# Side-chain changes in an antibody Fv against a DUF2190 family protein

The starting design was an antibody Fv modelled against a DUF2190 family protein from Eubacteriales. The structures and all shifts in binding described here came from computation, not measurement.

Target: MSKAAFWQRGESLDFTNATTDMIEANTVMTLGSRICVAGTDILPGETGSIHVAGVFAFPKGEGEITAGAEVYFSESDGMITSQAEGGVKAGFAVSGAAADDNKVLVKINA

Starting design: VH: QVQLVQSGAEVKKPGASVKVSCKASGYTFIVYYIHWVRQAPGQGLEWMGYIDTFDDATKYNEKFKGKATMTSDTSASTAYMELSSLRSDDTAVYYCARGKLKRKARMDYWGQGTTVTVSS VL: DIVMTQSPSTLSASVGDRVTITCKASQSIFRALAWYQQKPGKAPKLLISDASKLQSGVPSRFSGSGSGTEFTLTISSLQPDDFATYFCQQLYGRPLTFGQGTKLEIK

The two are predicted to dock like this:
């Protein structure tokens, strides 16, 4: 028999900073093949909170993004784009963003 | 090609205020923090704080809370620092510097510095 | 606050010398340390990040080492262009703090 027990809602997770640099709150990071957003400052070796769900505003790369579009986070540029190449799957755009807009709203990991 | 160009030298009387600008070019402004660092004459470097140009969130060194106010204008790719209630010991060179938005907050590009002199 | 203590405060050396500048942190900062060079009337220039990572365009005679609380900057063979003030900076936690500086002078 397989069983599961409720653990938590899971919109935020505990995360231990295994790097040697401080992670600033609101930093976009990768968690395996997905992104997350630091919920607090997390010093090296300490455990803090990361968001793995929710709607966040991100810097937007070039081009128009239509509402509902699948979007990707470019770690090298620090921006959301519609191009999968070189990016980490981020989720979908909850509303459109014009080509000259510099921000986009994304529901992450959805 | 990354460049931070600061406003020119200022001479002020005690009690006045000053607003130093830092115009960024050659990179995407809202992806990087802007730090402010002061250097009093003949002294070392002192971190004053930074602004996240994405959302204008600020972190101040506690020593400068109430003295410094950091803002930005994304349409002009410009960060500002205002110093209020100037005193003679506020005489210093003030630098802006770009810090990466990622986990490494090192200051890779610096403005040329703005000398603020406070004298009666 | 994390206190960064540099030594020596002033170092006299000749072209061709090997010099070492030390930076001590008041607590472990792992490898979250940067080194900067500053010439008179100029802004600081980033030399080294992550205690040992040389920045692009910085001559290979510069090297950094250390972790935890003790760090060194080494210049293997001084050139005339290297006479300046050097600062370490911790990037572990806020407030970000600098060492007091080491002035490297011509002997």
């Amino acid at each position: 028999m397989s069983k599961a027990a409720f653990w938590q809602r899971g919109e935020s997770l505990d995360f231990t900073n295994a790097t040697t640099d401080m992670i600033e709150a609101n930093t976009v990071m990768t968690l395996g093949s997905r992104i997350c957003v630091a919920g607090t400052d997390i010093l090296p070796g300490e455990t803090g909170s990361i968001h793995v769900a929710g709607v966040f505003a991100f810097p937007k790369g070039e081009g128009e993004i239509t509402a509902g579009a699948e979007v990707y986070f470019s770690e090298s540029d620090g921006m959301i784009t519609s191009q999968a190449e070189g990016g980490v799957k981020a989720g979908f755009a909850v509303s459109g963003a014009a080509a000259d807009d510099n921000k986009v709203l994304v529901k992450i990991n959805a | 090609q990354v460049q931070l160009v600061q406003s020119g030298a200022e001479v002020k009387k005690p009690g006045a205020s000053v607003k130093v600008s830092c115009k960024a070019s050659g990179y995407t402004f809202i992806v990087y923090y802007i730090h402010w660092v002061r250097q009093a004459p003949g002294q070392g470097l002192e971190w004053m704080g930074y602004i996240d140009t994405f959302d204008d969130a600020t972190k101040y060194n506690e020593k400068f809370k109430g003295k410094a106010t950091m803002t930005s204008d994304t349409s002009a790719s410009t960060a500002y620092m205002e110093l209020s209630s100037l005193r003679s010991d506020d005489t210093a060179v003030y630098y802006c510097a770009r810090g990466k938005l990622k986990r490494k907050a090192r200051m890779d590009y610096w403005g040329q510095g703005t000398t603020v002199t406070v004298s009666s | 606050d994390i206190v960064m203590t540099q030594s020596p405060s002033t170092l006299s050396a000749s072209v061709g010398d090997r010099v070492t500048i030390t930076c001590k942190a008041s607590q472990s900062i792992f490898r979250a340390l940067a080194w900067y060079q500053q010439k008179p009337g100029k802004a600081p220039k980033l030399l080294i990040s992550d205690a040992s990572k040389l920045q692009s365009g910085v001559p290979s005679r510069f090297s950094g080492s250390g972790s935890g609380t003790e760090f060194t900057l080494t210049i293997s063979s001084l050139q005339p262009d290297d006479f300046a003030t050097y600062f370490c900076q911790q990037l572990y936690g806020r407030p970000l703090t600098f060492g007091q500086g080491t002035k490297l002078e011509i002997k």

Antibody residues carry H: (heavy chain) or L: (light chain) and are numbered sequentially along each chain. Residues without a prefix belong to the target.

On the heavy side, H:Phe54 lay against strand residues Ala57, Phe58, Pro59 and Lys103, while CDR-H1 covered Pro59, Met79 and Asn102. H:Tyr33 and H:Tyr50 met Glu24, and CDR-H3 reached Asp21 and Ile23. The light chain rested on loop residues Thr20, Met22, Leu43 and Pro44, with L:Arg94 forming salt bridges to Glu24 and Asp41. Each variant was made from, and compared with, the working design, meaning the best one so far.

## 1. H:Lys104Asn

H:Lys104, in CDR-H3, leaned against Asp21. With asparagine in its place, computed binding stayed about level, and the change was not kept. The shorter side chain had no steady hold on the target, so the lysine's contact had probably contributed little.

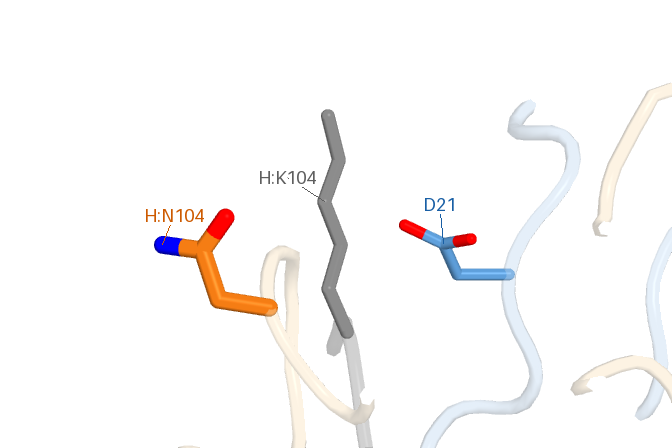
H:Lys104Asn beside Asp21, with the old side chain in gray, the new one in orange and the target in blue. Here and below, any dashes link polar atoms that lie close in one sampled model; the text counts only contacts that most of the models share.

## 2. H:Lys104Tyr

The same lysine beside Asp21 became tyrosine. This variant ranked about the same, so lysine stayed. The ring found no lasting contact either, suggesting that neither charge nor bulk mattered much here.

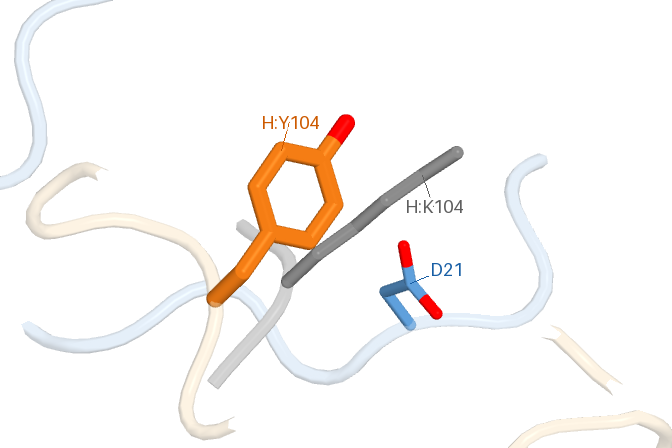
H:Lys104Tyr with target residue Asp21.

## 3. L:Ala32Leu

Leucine replaced L:Ala32, a CDR-L1 residue that only grazed Thr20 and Asp21. The predicted effect was negative, and alanine was retained. Leucine pressed against Asp21, but L:Phe30 lost Thr20, and both H:Tyr33 and H:Tyr50 lost their packing against Glu24. The added bulk may have nudged the target out of position.

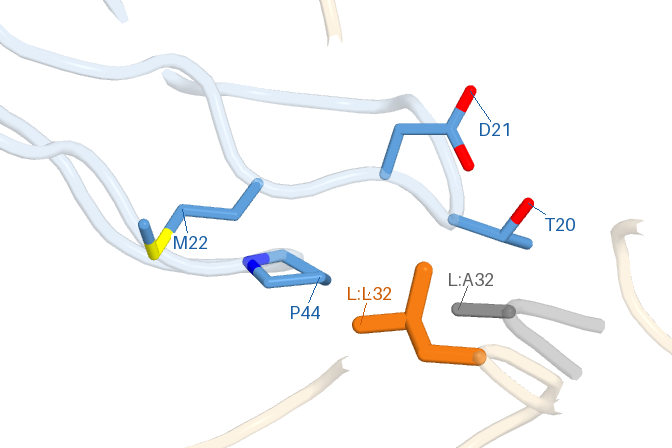
L:Ala32Leu among Thr20, Asp21, Met22 and Pro44.

## 4. H:Phe54Leu

In CDR-H2, H:Phe54 touched Ala57, Phe58, Pro59 and Lys103, with a backbone hydrogen bond to that lysine. Changing it to leucine sent computed binding sharply down, and the variant was dropped. No reliable pose emerged, so new contacts could not be assigned. Leucine is hydrophobic too, but probably could not replace the broad, flat ring on this strand surface.

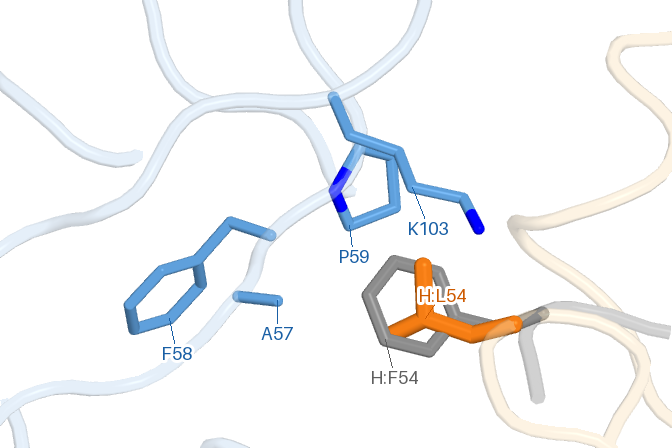
H:Phe54Leu with Ala57, Phe58, Pro59 and Lys103.

## 5. H:Arg103Tyr

H:Arg103 of CDR-H3, which rested on Ile23, was changed to tyrosine. The variant outperformed the working design in silico and took its place. Tyrosine lay against Asp21 instead. A rigid ring may fit this target loop better than a flexible arginine, even though the change removed a positive charge near an acidic residue.

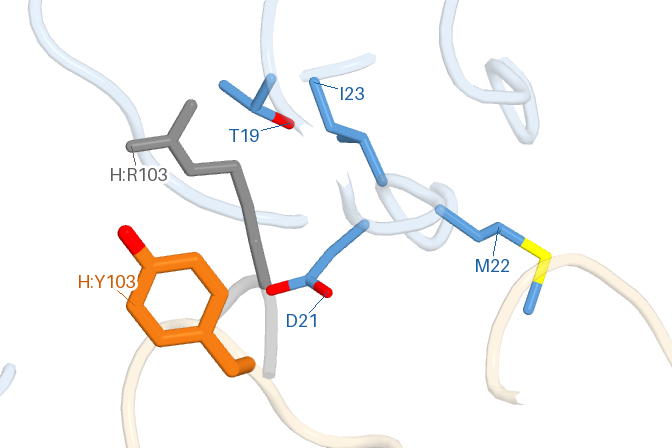
H:Arg103Tyr alongside Thr19, Asp21, Met22 and Ile23.

## 6. H:Asp108Val

Valine replaced H:Asp108, a CDR-H3 residue with no consistent target contact. Computed binding went up, and the change was carried forward.

Valine made no steady contact either. However, H:Arg106 gained a hydrogen bond to Thr20, and L:Asp50 no longer sat close to the similarly charged Asp21. The effect was presumably indirect: removing the acid may have reshaped the loop or freed H:Arg106 to face the target.

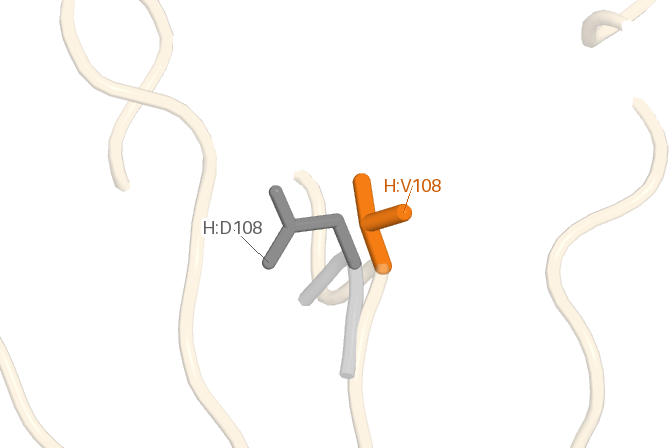
H:Asp108Val, with no target residue near enough to be drawn.

## 7. H:Phe54Asp

Aspartate was put in place of H:Phe54, the ring covering Ala57, Phe58, Pro59 and Lys103. This was computed to be highly unfavorable and was discarded. The complex could not be modelled with confidence. A short, charged side chain would likely forfeit the ring's packing and be costly to bury on a largely nonpolar patch.

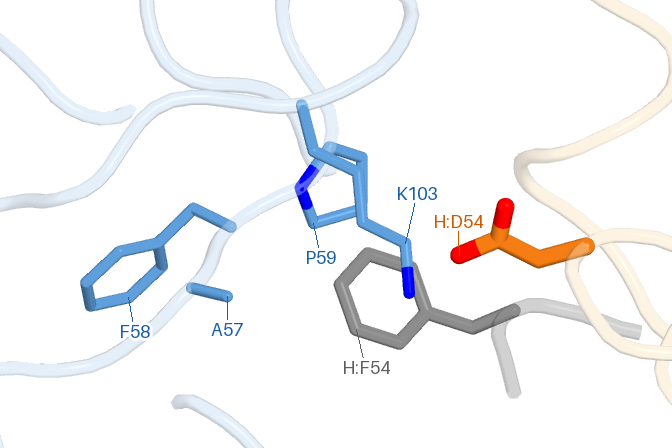
H:Phe54Asp with Ala57, Phe58, Pro59 and Lys103.

## 8. H:Phe54Ile

H:Phe54, on that same strand patch, was next changed to isoleucine. The variant ranked far worse, so phenylalanine remained. Again there was no trustworthy pose to inspect. Together with the leucine result, this suggested that the site depended on aromatic size and shape as well as hydrophobicity.

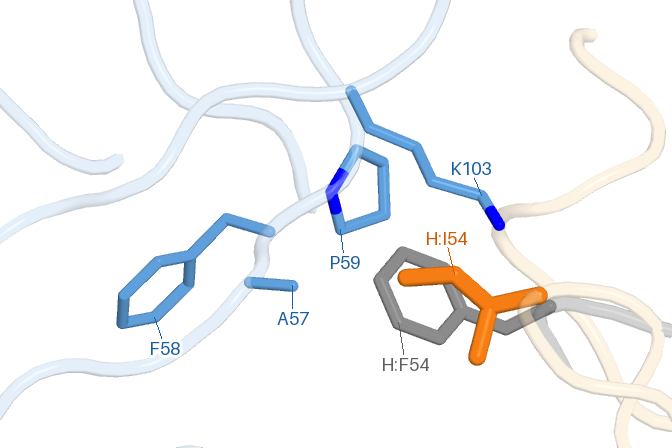
H:Phe54Ile with Ala57, Phe58, Pro59 and Lys103.

## 9. L:Leu91Phe

L:Leu91 in CDR-L3 sat against Asp21 and was changed to phenylalanine. The predicted effect was neutral, leaving the working design as it was. The ring also touched Asp21, while L:Asp50 lost its packing on Thr20 and came near Asp21's negative charge again. Extra nonpolar surface apparently offered no net gain beside a carboxylate.

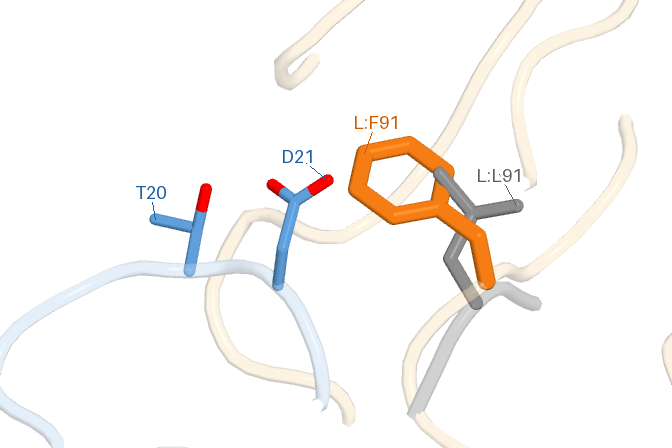
L:Leu91Phe next to Thr20 and Asp21.

## 10. L:Leu91His

The same leucine, still against Asp21, became histidine. This variant ranked better and became the working design. Histidine touched both Thr20 and Asp21 and hydrogen-bonded to the latter, while H:Leu101 picked up a contact with Ser76. The compact polar ring probably preserved the packing while giving the aspartate a partner that neither leucine nor phenylalanine could supply.

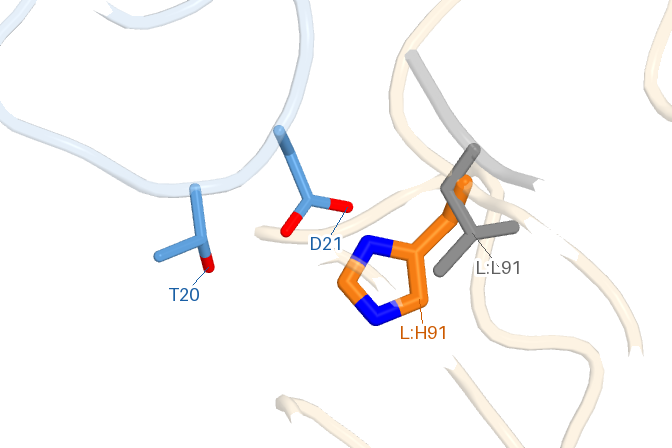
L:Leu91His next to Thr20 and Asp21.

## 11. H:Tyr103Phe

Changing H:Tyr103 to phenylalanine removed the hydroxyl from the ring lying on Asp21. Computed binding was essentially unchanged, and tyrosine was kept. Phenylalanine held the same contact, and L:Arg31 gained one with Thr20. The earlier advantage over arginine therefore seemed to come from the ring itself.

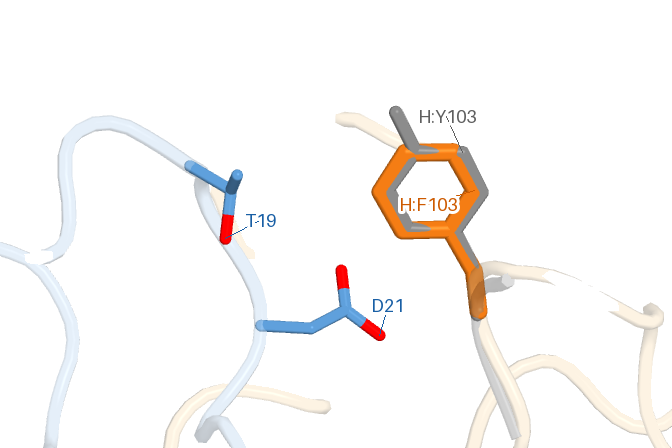
H:Tyr103Phe near Thr19 and Asp21.

## 12. H:Arg106Ile

H:Arg106 in CDR-H3 made a hydrogen bond to Thr20 and a salt bridge with Asp21. Its isoleucine variant underperformed in silico and was set aside.

Isoleucine only brushed Asp21. L:His91 lost its packing there, H:Leu101 lost Asp77, and L:Asp50 again lay close to Asp21. The arginine likely both gripped the target loop and offset the repulsion between those last two acids.

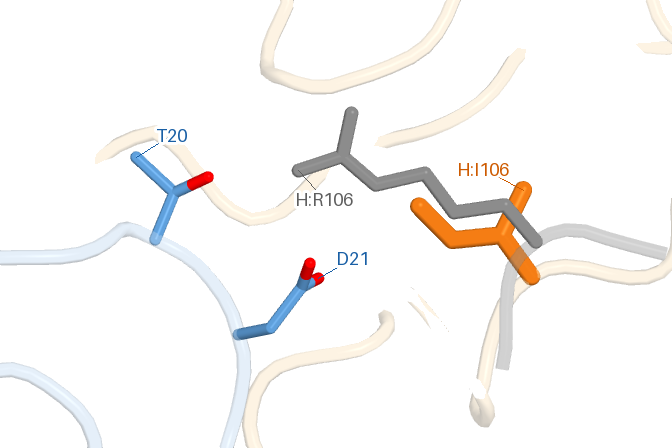
H:Arg106Ile with Thr20 and Asp21.

## 13. H:Val31Thr

H:Val31 in CDR-H1, nestled against Pro59, Gly78 and Met79, was changed to threonine. Computed binding went down, so valine stayed. Threonine kept Pro59 and Met79 but lost Gly78, and H:Leu101 came away from Ser76. Since the two side chains are similar in shape, the likely cost was trading a methyl for a hydroxyl in nonpolar surroundings.

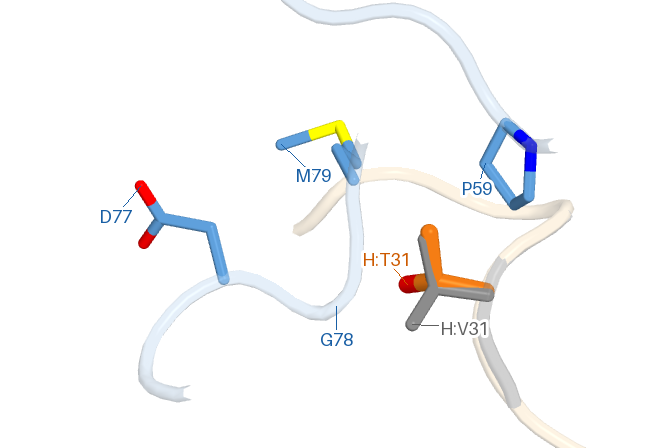
H:Val31Thr among Pro59, Asp77, Gly78 and Met79.

## 14. L:Ala32Gln

Glutamine replaced L:Ala32, which by now rested against Thr20. The predicted effect was strongly negative, and the change was rejected.

Glutamine touched Thr20 and Asp21 and hydrogen-bonded to the Thr20 backbone, and H:Lys59 gained a salt bridge with Asp41. Yet H:Arg106 lost its hydrogen bond to Thr20, and H:Leu101 lost Ser76 and Asp77. As with leucine, a larger residue here appeared to make its own contacts at the expense of the wider fit.

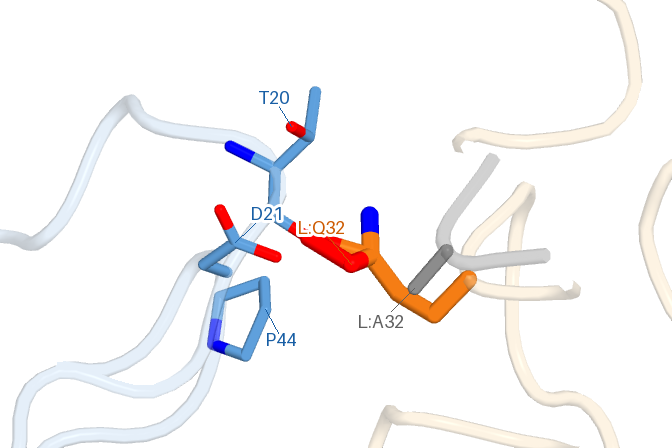
L:Ala32Gln with Thr20, Asp21 and Pro44.

## 15. L:His91Arg

L:His91, which touched Thr20 and hydrogen-bonded to Asp21, became arginine. The variant ranked much worse, and histidine was retained.

Arginine lay against Asp21, formed a salt bridge with it and hydrogen-bonded to Thr20. Meanwhile H:Arg106 lost its own bond to Thr20, H:Ile30 lost Lys103, H:Leu101 lost Ser76, and L:Asp50 ended up near Asp21. A second long cation probably crowded the site and competed with H:Arg106, despite complementing the target's charge.

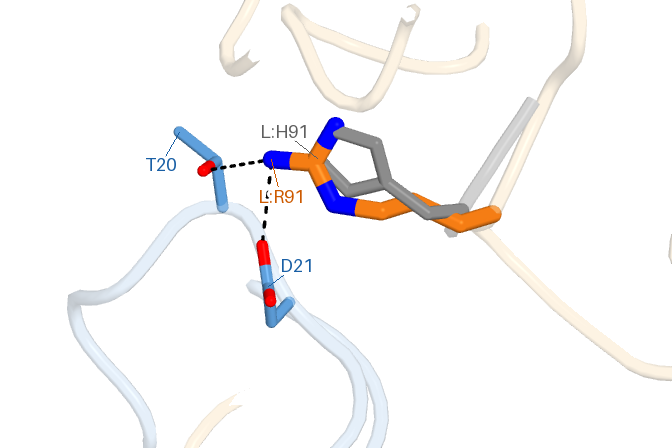
L:His91Arg next to Thr20 and Asp21.

## The resulting design and what the target favors

The best design carried H:Arg103Tyr, H:Asp108Val and L:Leu91His, and its computed binding was far better than that of the start.

Final design: VH: QVQLVQSGAEVKKPGASVKVSCKASGYTFIVYYIHWVRQAPGQGLEWMGYIDTFDDATKYNEKFKGKATMTSDTSASTAYMELSSLRSDDTAVYYCARGKLKYKARMVYWGQGTTVTVSS VL: DIVMTQSPSTLSASVGDRVTITCKASQSIFRALAWYQQKPGKAPKLLISDASKLQSGVPSRFSGSGSGTEFTLTISSLQPDDFATYFCQQHYGRPLTFGQGTKLEIK

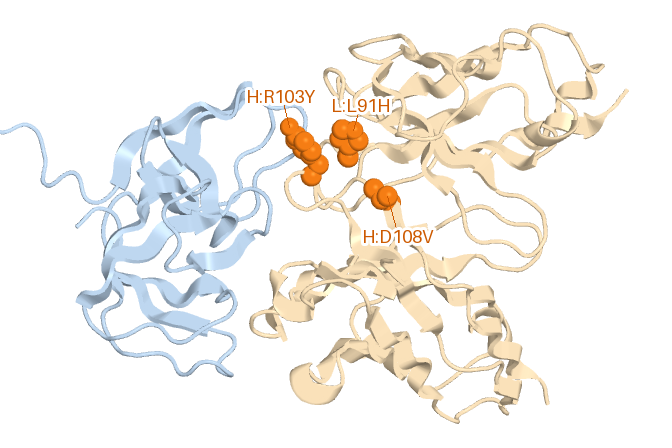
The whole final complex, with the target in pale blue, the antibody in pale orange and the side chains that differ from the start as orange spheres.

On the patch around Pro59, the predictions favored well-fitted nonpolar side chains: phenylalanine at H:54 and valine at H:31. Aliphatic or acidic replacements for the ring were heavily penalized, and a hydroxyl at H:31 was also unfavorable.

Around Thr20 and Asp21, they favored arginine at H:106, a compact hydrogen-bonding histidine at L:91 and an aromatic ring at H:103. Away from direct contact, valine was preferred to aspartate at H:108, while H:104 tolerated both changes tried. The contacts of H:Tyr33, H:Tyr50 and L:Arg94 with Glu24 persisted, though no variant tested those residues.

The predictions argued against enlarging L:Ala32 or adding a second arginine at L:91. New polar contacts to this loop were favored when the surrounding interface stayed intact.